# Side-chain swaps at the interface of a nanobody and a bAvd-like domain

The target was a bAvd-like domain-containing protein from unclassified Candidatus Hydrogenedentes: MNTPEIKNSDVRELRALTAWMEFLAWLLPTTEKFPKKARLTLTNRIDNLALDVAMTLTEGQYSKAPRGHIREANLLLTQLRLLLRLSHTLAFLPHKQYEYASRKIDEVGRMLGAWGKAGEKAEG

The starting binder was a 122-residue nanobody: QVQLVESGGGSVQPGGSLRLSCVVSGYDFIILISGWFRQVPGKGLEWVSGIFSVNGRTYYADSVKGRFTISQDNAKNTVYLQMNSLKPEDTAMYYCAAFVLALDTGKVYEYWGKGTQVTVSS

The two are predicted to dock like this:
């Protein structure tokens, strides 16, 4: 019986997940700089939402029918946008960082929209 | 450059336990998320479990919830998968994977190990 092989360097369509992981690499250190009192509430909530997006995208990547995962990720992104706007309003997140975060979230949102449309065509 | 090396696979009877390890080695990196995948010959890759290094949150596929536990030791750059109550259906090659921040480039890369075989049979 031959052992199956898988390539360690396989190229995959991980565009949304990869983009999100790069955003996380920026986001988590950024929210770490919020005031200590905000860390138990706002920072924790932002970080958990962002990690939940990454997990939802991971599950969707390996699903045959990712429509539910795409819908959940979009809901999480909406919640995250609201909390980042609040962070900016409270002056925890400077304007340029808020603009950067908004742009990166919008980029991922567009990837999810494209992914959802591709899934509809395959189902149709 | 980062490398992932799995160990701890082997043969066990149904109901048995195994603990897989994945050692991440290299320089100037931070592990963001890591996890375990598995593959049965002739079938696709199946996600099993994941863990976020920053806060230790864990996630499991429905097929393994309650039986498998993922954990990490950041001081050793090692991720573990404790597999209890093993079933013949768990027989597969198990792969460790990680998304890693490279401190010299500031970019995130995906790395995979070569796998470790788990066989559950009478």
């Amino acid at each position: 019986m031959n052992t199956p092989e898988i390539k360690n360097s396989d190229v995959r369509e991980l565009r949304a997940l990869t983009a999100w992981m790069e955003f996380l690499a920026w986001l988590l250190p950024t929210t770490e700089k919020f005031p200590k009192k905000a860390r138990l509430t706002l920072t924790n909530r932002i970080d958990n939402l962002a990690l939940d997006v990454a997990m939802t995208l991971t599950e969707g990547q390996y699903s045959k029918a990712p429509r539910g995962h795409i819908r959940e990720a979009n809901l999480l992104l909406t919640q995250l946008r609201l909390l980042l706007r609040l962070s900016h309003t409270l002056a925890f997140l400077p304007h340029k960082q808020y603009e950067y975060a908004s742009r990166k979230i919008d980029e991922v949102g567009r990837m999810l929209g494209a992914w959802g449309k591709a899934g509809e065509k395959a189902e149709g | 450059q980062v490398q992932l090396v799995e160990s701890g696979g082997g043969s066990v009877q149904p109901g048995g336990s195994l603990r897989l390890s994945c050692v991440v080695s290299g320089y100037d990196f931070i592990i963001l998320i890591s996890g375990w995948f598995r593959q049965v010959p002739g079938k696709g890759l199946e996600w099993v479990s994941g863990i976020f290094s920053v806060n230790g949150r864990t996630y499991y596929a429905d097929s393994v919830k309650g039986r498998f536990t993922i954990s990490q030791d950041n001081a050793k750059n090692t991720v573990y998968l404790q597999m209890n109550s093993l079933k013949p259906e768990d027989t597969a090659m198990y792969y460790c994977a990680a998304f890693v921040l490279a401190l010299d480039t500031g970019k995130v890369y995906e790395y995979w190990g070569k796998g470790t075989q788990v066989t559950v049979s009478s």

The site was a largely helical surface, where the target's Leu17, Met21, Ala25, Leu51 and Met55 lay alongside its polar Asn48, Asp52, Glu59 and Tyr62. All structures were modeled, and the effects on binding are estimates untested by experiment. Each mutant carried swaps in the binder and was compared with the template, the best design up to that point. Numbering is sequential along each chain and follows no antibody scheme.

## CDR3 and the neighboring loops

The V54S+E110L variant showed reduced predicted binding. In the template, Val54 of CDR2 had grazed the target's Leu28 and Leu51, and Glu110 of CDR3 its Leu14. The mutant could not be placed reliably, so its contacts offered no explanation, and the starting design was kept.

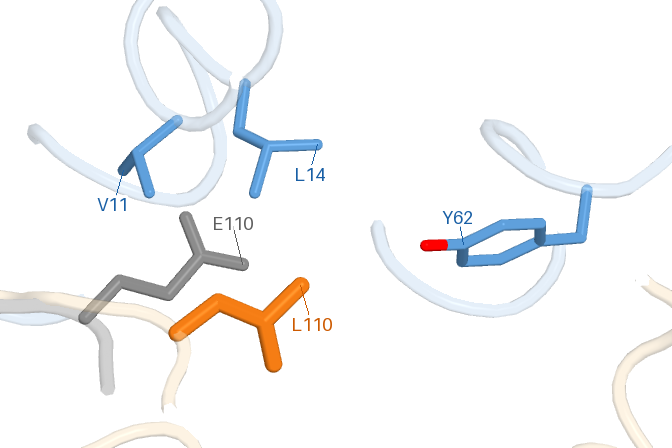
E110L near target Val11, Leu14 and Tyr62, with the old side chain gray, the new one orange and target residues blue. In every panel, a dashed line is a polar contact in that particular model; the description keeps to bonds found in a majority of the models.

Upon D28N+F99W, the complex was predicted to form more readily. Phe99 of CDR3 had rested on the target's Leu17 and Met21, whereas tryptophan reached from Leu17 to Thr58, and the binder's Glu110 gained a hydrogen bond to target Gln61. CDR1 position 28 made no lasting contact in either form. The larger ring may have filled the site better, although it was not tested alone. This mutant became the template.

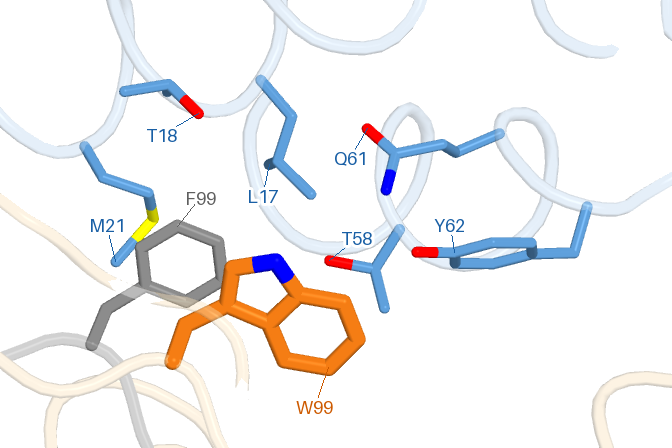
F99W among target Leu17, Met21 and Thr58.

The affinity of G106K+E110L was estimated to be far below the template's, and it was discarded. In CDR3, Gly106 had lain at the edge of target Glu22, while Glu110 had hydrogen-bonded to target Gln61 and Tyr62. Leucine cannot make those bonds, and lysine adds considerable bulk, but without a reliable model of the complex the cause remained uncertain.

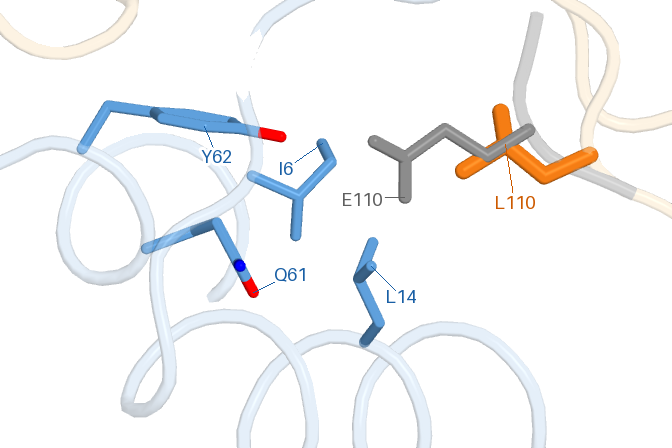
E110L beside target Gln61 and Tyr62.

Once E110R was introduced, the modeled interaction strengthened. Arginine gave up the glutamate's hydrogen bonds and only brushed the target's Leu14, Leu17, Gln61 and Tyr62, while the binder's Trp99 exchanged target Thr58 for Thr18. These contacts did not readily explain the gain, though a positive charge may suit a surface bearing several glutamates. The swap was carried forward.

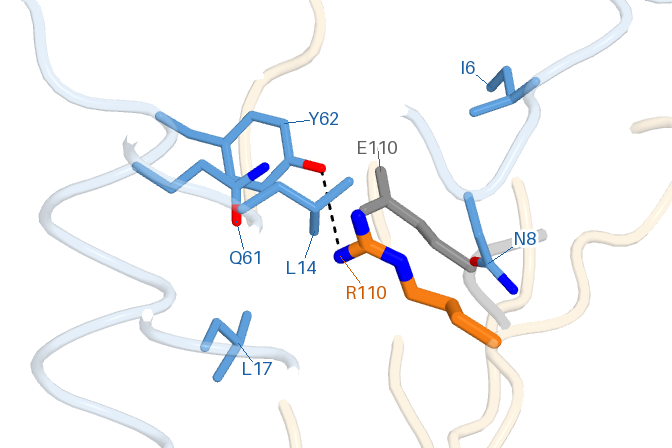
E110R near target Leu14, Leu17, Gln61 and Tyr62.

The I30R+S34T+L101V variant showed greatly improved binding in the predictions and became the template. In CDR1, arginine brought position 30 within glancing reach of target Ala25 and Pro29, while position 34 still had no stable contact. Val101 of CDR3 skimmed Ala25, as leucine had. So little changed at the interface that the size of the gain went unexplained.

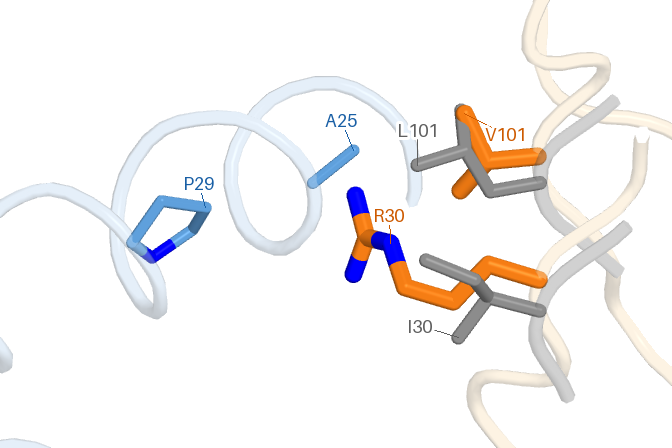
I30R and L101V near target Ala25 and Pro29.

Upon V101L+R110L, the complex was expected to form much less readily, and the template stood. The restored Leu101 still only skimmed target Ala25. Arg110 had by then settled against target Glu13, which leucine scarcely reached. Every mutant with Leu110 had fared poorly, but always with a second swap that could have been responsible.

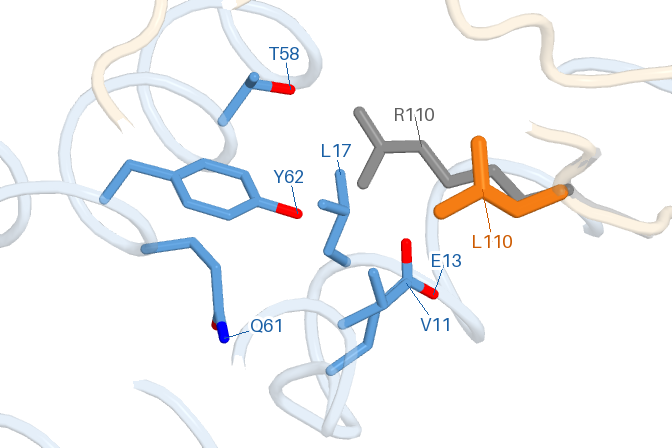
R110L near target Glu13, Leu17 and Tyr62.

## The CDR2 edge and the Met21 patch

The affinity of N55D+W99F was estimated to be far lower than the template's. Asn55 of CDR2 had hydrogen-bonded to target Asn48; aspartate did not, and the binder's Arg57 lost its salt bridge to target Asp52, perhaps disturbed by the added negative charge. Phe99 kept the target's Leu17 and Met21 but not the Glu13 and Thr18 that tryptophan had also covered. Either loss could have mattered, and neither swap was kept.

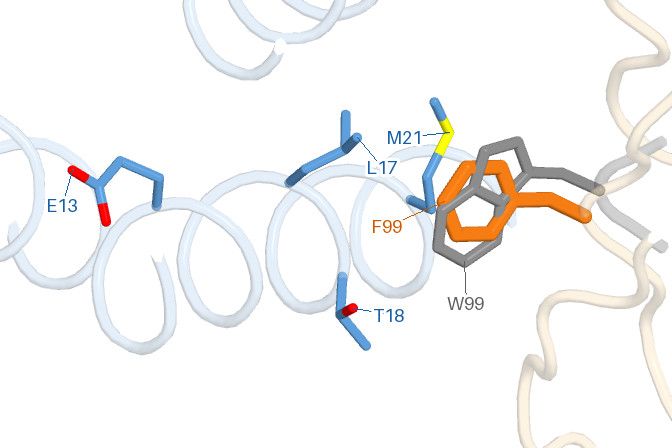
W99F against target Glu13, Leu17, Thr18 and Met21.

With D104V introduced, the modeled interaction persisted essentially unaltered. Neither aspartate nor valine at this CDR3 position engaged the target consistently, which probably explained the tolerance. The template retained Asp104.

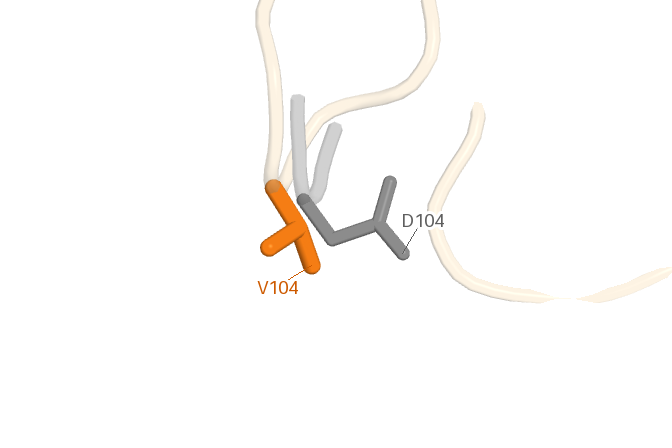
D104V, with no target residue close enough to be drawn.

The L32I+R57H variant showed sharply reduced predicted binding and was set aside. Ile32 of CDR1 preserved the leucine's contact with target Met21 and added Ala25. Arg57, however, had lain along the target's Asn48 and Leu51 and paired with Asp52, whereas the shorter, mostly neutral histidine merely grazed Asn48. The lost salt bridge was the likelier cause.

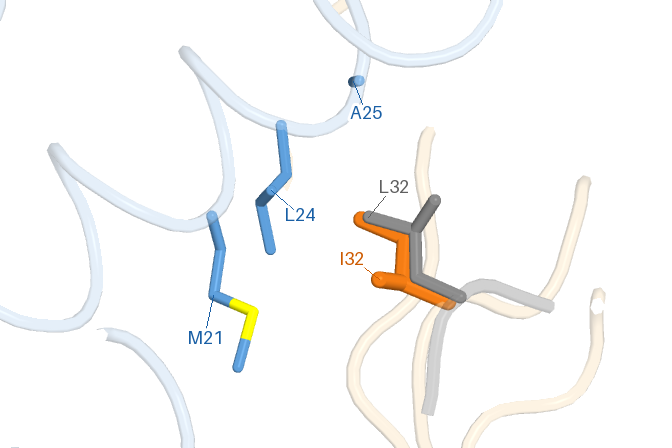
L32I beside target Met21, Leu24 and Ala25.

Upon R57I+Y59W, the complex was predicted to form far less readily, leaving the template unchanged. Isoleucine could not replace the salt bridge of Arg57. Tyr59, also in CDR2, had hydrogen-bonded to both the side chain and backbone of target Asp52; tryptophan, lacking the hydroxyl, lay over the target's Met55, Thr58 and Glu59 instead. Asp52 thus lost both partners, which plausibly outweighed the new packing.

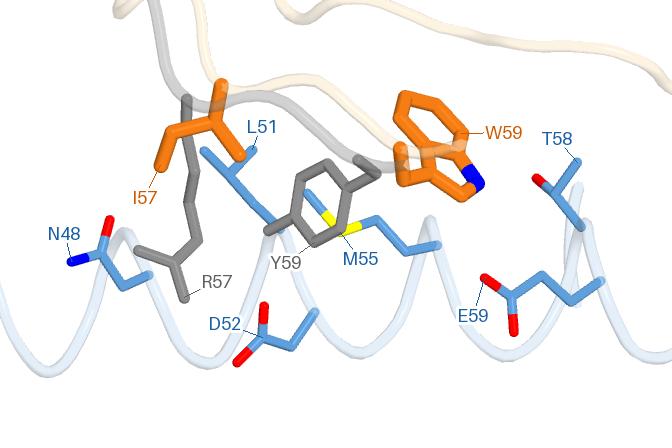
R57I and Y59W near target Asn48, Asp52, Met55 and Glu59.

## The descending strand of CDR3 and other sites

The estimated affinity of Y111F was close to that of the template, and the swap was not adopted. Neither ring at this CDR3 position held a persistent contact with the target, so the hydroxyl appeared dispensable.

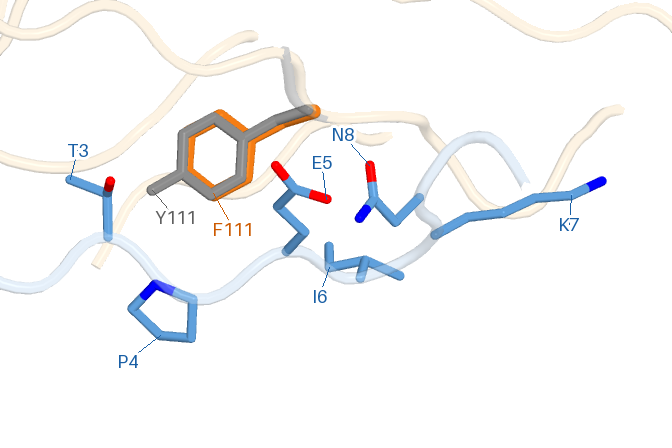
Y111F near target Pro4, Glu5 and Ile6.

Once V108E was introduced, the modeled interaction weakened greatly, so valine was retained. Val108 of CDR3 had nestled against the target's Met21 and Glu22, whereas glutamate hardly met Met21. The binder's Leu32 also lost Met21, and its Trp99 lost target Leu17. A carboxylate was probably ill suited to a spot between a nonpolar side chain and another acid.

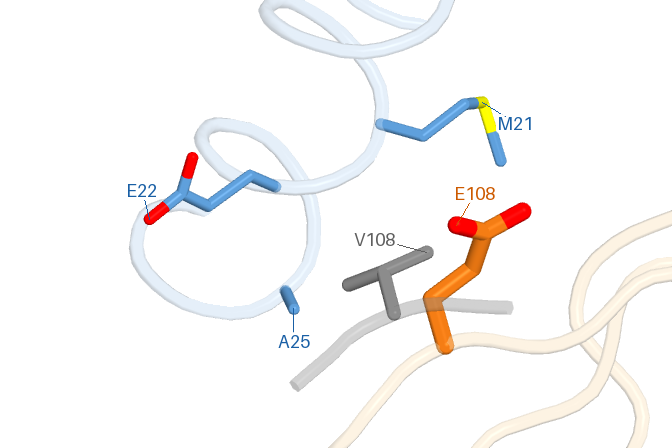
V108E beside target Met21, Glu22 and Ala25.

The I33T+R110V variant showed about the same predicted binding and did not replace the template. In CDR1, position 33 shifted from target Met55 to Met21, while Val110 gave up the arginine's contact with target Glu13. Unless the swaps offset each other, Arg110 was not essential, and its removal alone would not explain the decline with V101L+R110L.

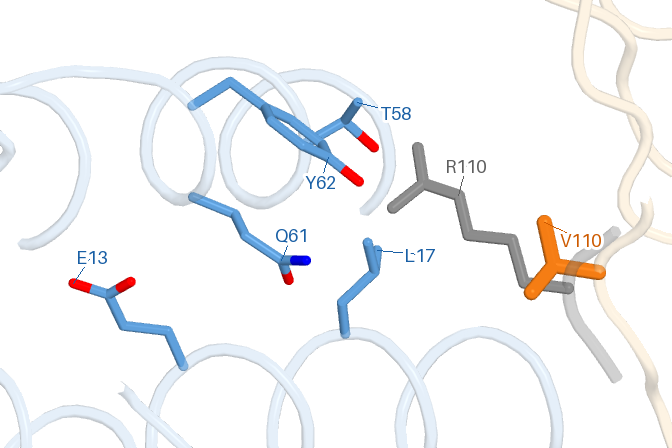
R110V near target Glu13, Leu17 and Tyr62.

Upon R57V+R110D, the complex was expected to form much less readily, and the mutant was dropped. Val57 could not pair with target Asp52, and the binder's Asn55 and Tyr59 lost hydrogen bonds to target Asn48 and the Asp52 backbone, respectively. Asp110 made no lasting contact and may have been repelled by target Glu13. Like the other Arg57 replacements, this one was not tested alone.

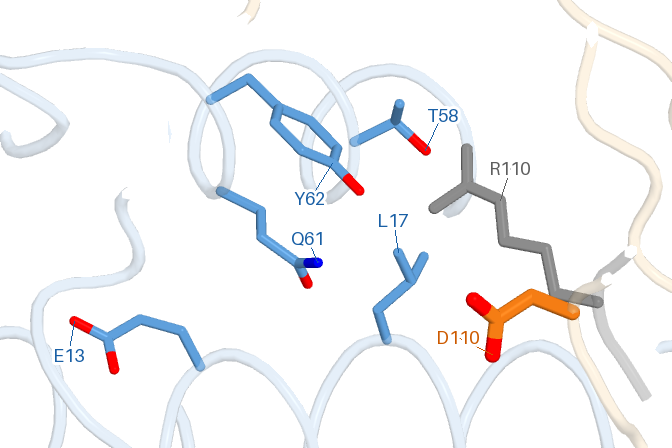
R110D near target Glu13, Gln61 and Tyr62.

## The surface around Met55

The affinity of I33Y+A102S was estimated to be higher than the template's, and both swaps were carried forward. Tyr33 lay on target Met55, as isoleucine had, while CDR3 position 102 remained without a stable contact. The binder's Phe52 gained target Ala54, and its Arg110 hydrogen-bonded to target Tyr62. Aromatic rings often pair well with methionine, although a contribution from Ser102 could not be excluded.

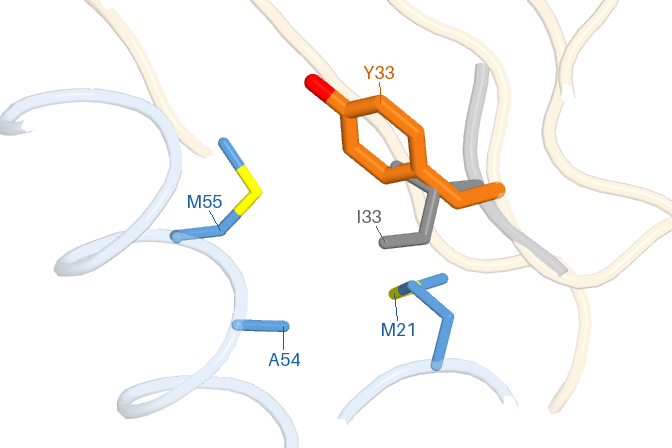
I33Y among target Met21, Ala54 and Met55.

Once R30N+Y59N was introduced, the modeled interaction weakened considerably. Asn30 lost the arginine's light contact with target Ala25 and Pro29. Asn59 still touched target Met55 and hydrogen-bonded to Glu59, but abandoned Leu51 and Asp52, and the binder's Asn55 released target Asn48. As with Trp59, the loss of tyrosine's bonds to Asp52 was a plausible cause. The template was kept.

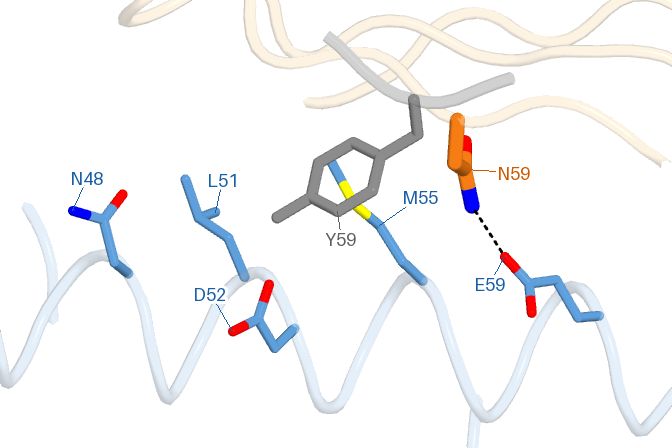
Y59N near target Leu51, Asp52, Met55 and Glu59.

## What the target asks of a binder

The best design overall carried D28N+I30R+I33Y+S34T+F99W+L101V+A102S+E110R. It had a confidently modeled interface and was predicted to bind far better than the starting nanobody.

Its sequence was: QVQLVESGGGSVQPGGSLRLSCVVSGYNFRILYTGWFRQVPGKGLEWVSGIFSVNGRTYYADSVKGRFTISQDNAKNTVYLQMNSLKPEDTAMYYCAAWVVSLDTGKVYRYWGKGTQVTVSS

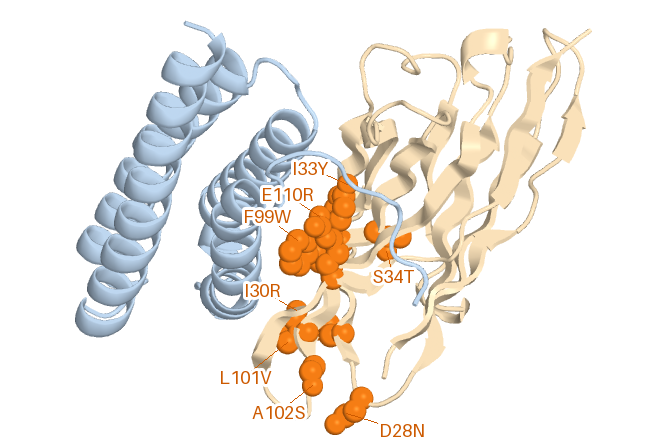
The final complex, with the target pale blue, the binder pale orange and side chains differing from the start as orange spheres.

The predictions favored a broad nonpolar face bordered by polar contacts. The binder's Trp99 covered the target's Leu14, Leu17, Thr18 and Met21, with the aliphatic Leu32 and Val108 also meeting Met21. Its aromatic Tyr33, Trp47, Phe52 and Tyr59 surrounded target Met55, and the framework's Phe37 and Leu45, never varied, lay against target Tyr62.

At the border, the favored arrangement was a neutral amide at binder position 55 for target Asn48, with a long cation at 57 and a tyrosine at 59 for target Asp52. Every mutant that altered this trio fared far worse, although each carried a second swap. Arginine was preferred to glutamate at 110, and Arg30, Thr34 and Val101 were favored as a group, while 104 and 111 tolerated the swaps tried. The predictions argued against an acid at 108 and, less directly, against an acid at 55, leucine at 110, a smaller ring at 99, or any swap that deprived the target's Asp52 of a partner.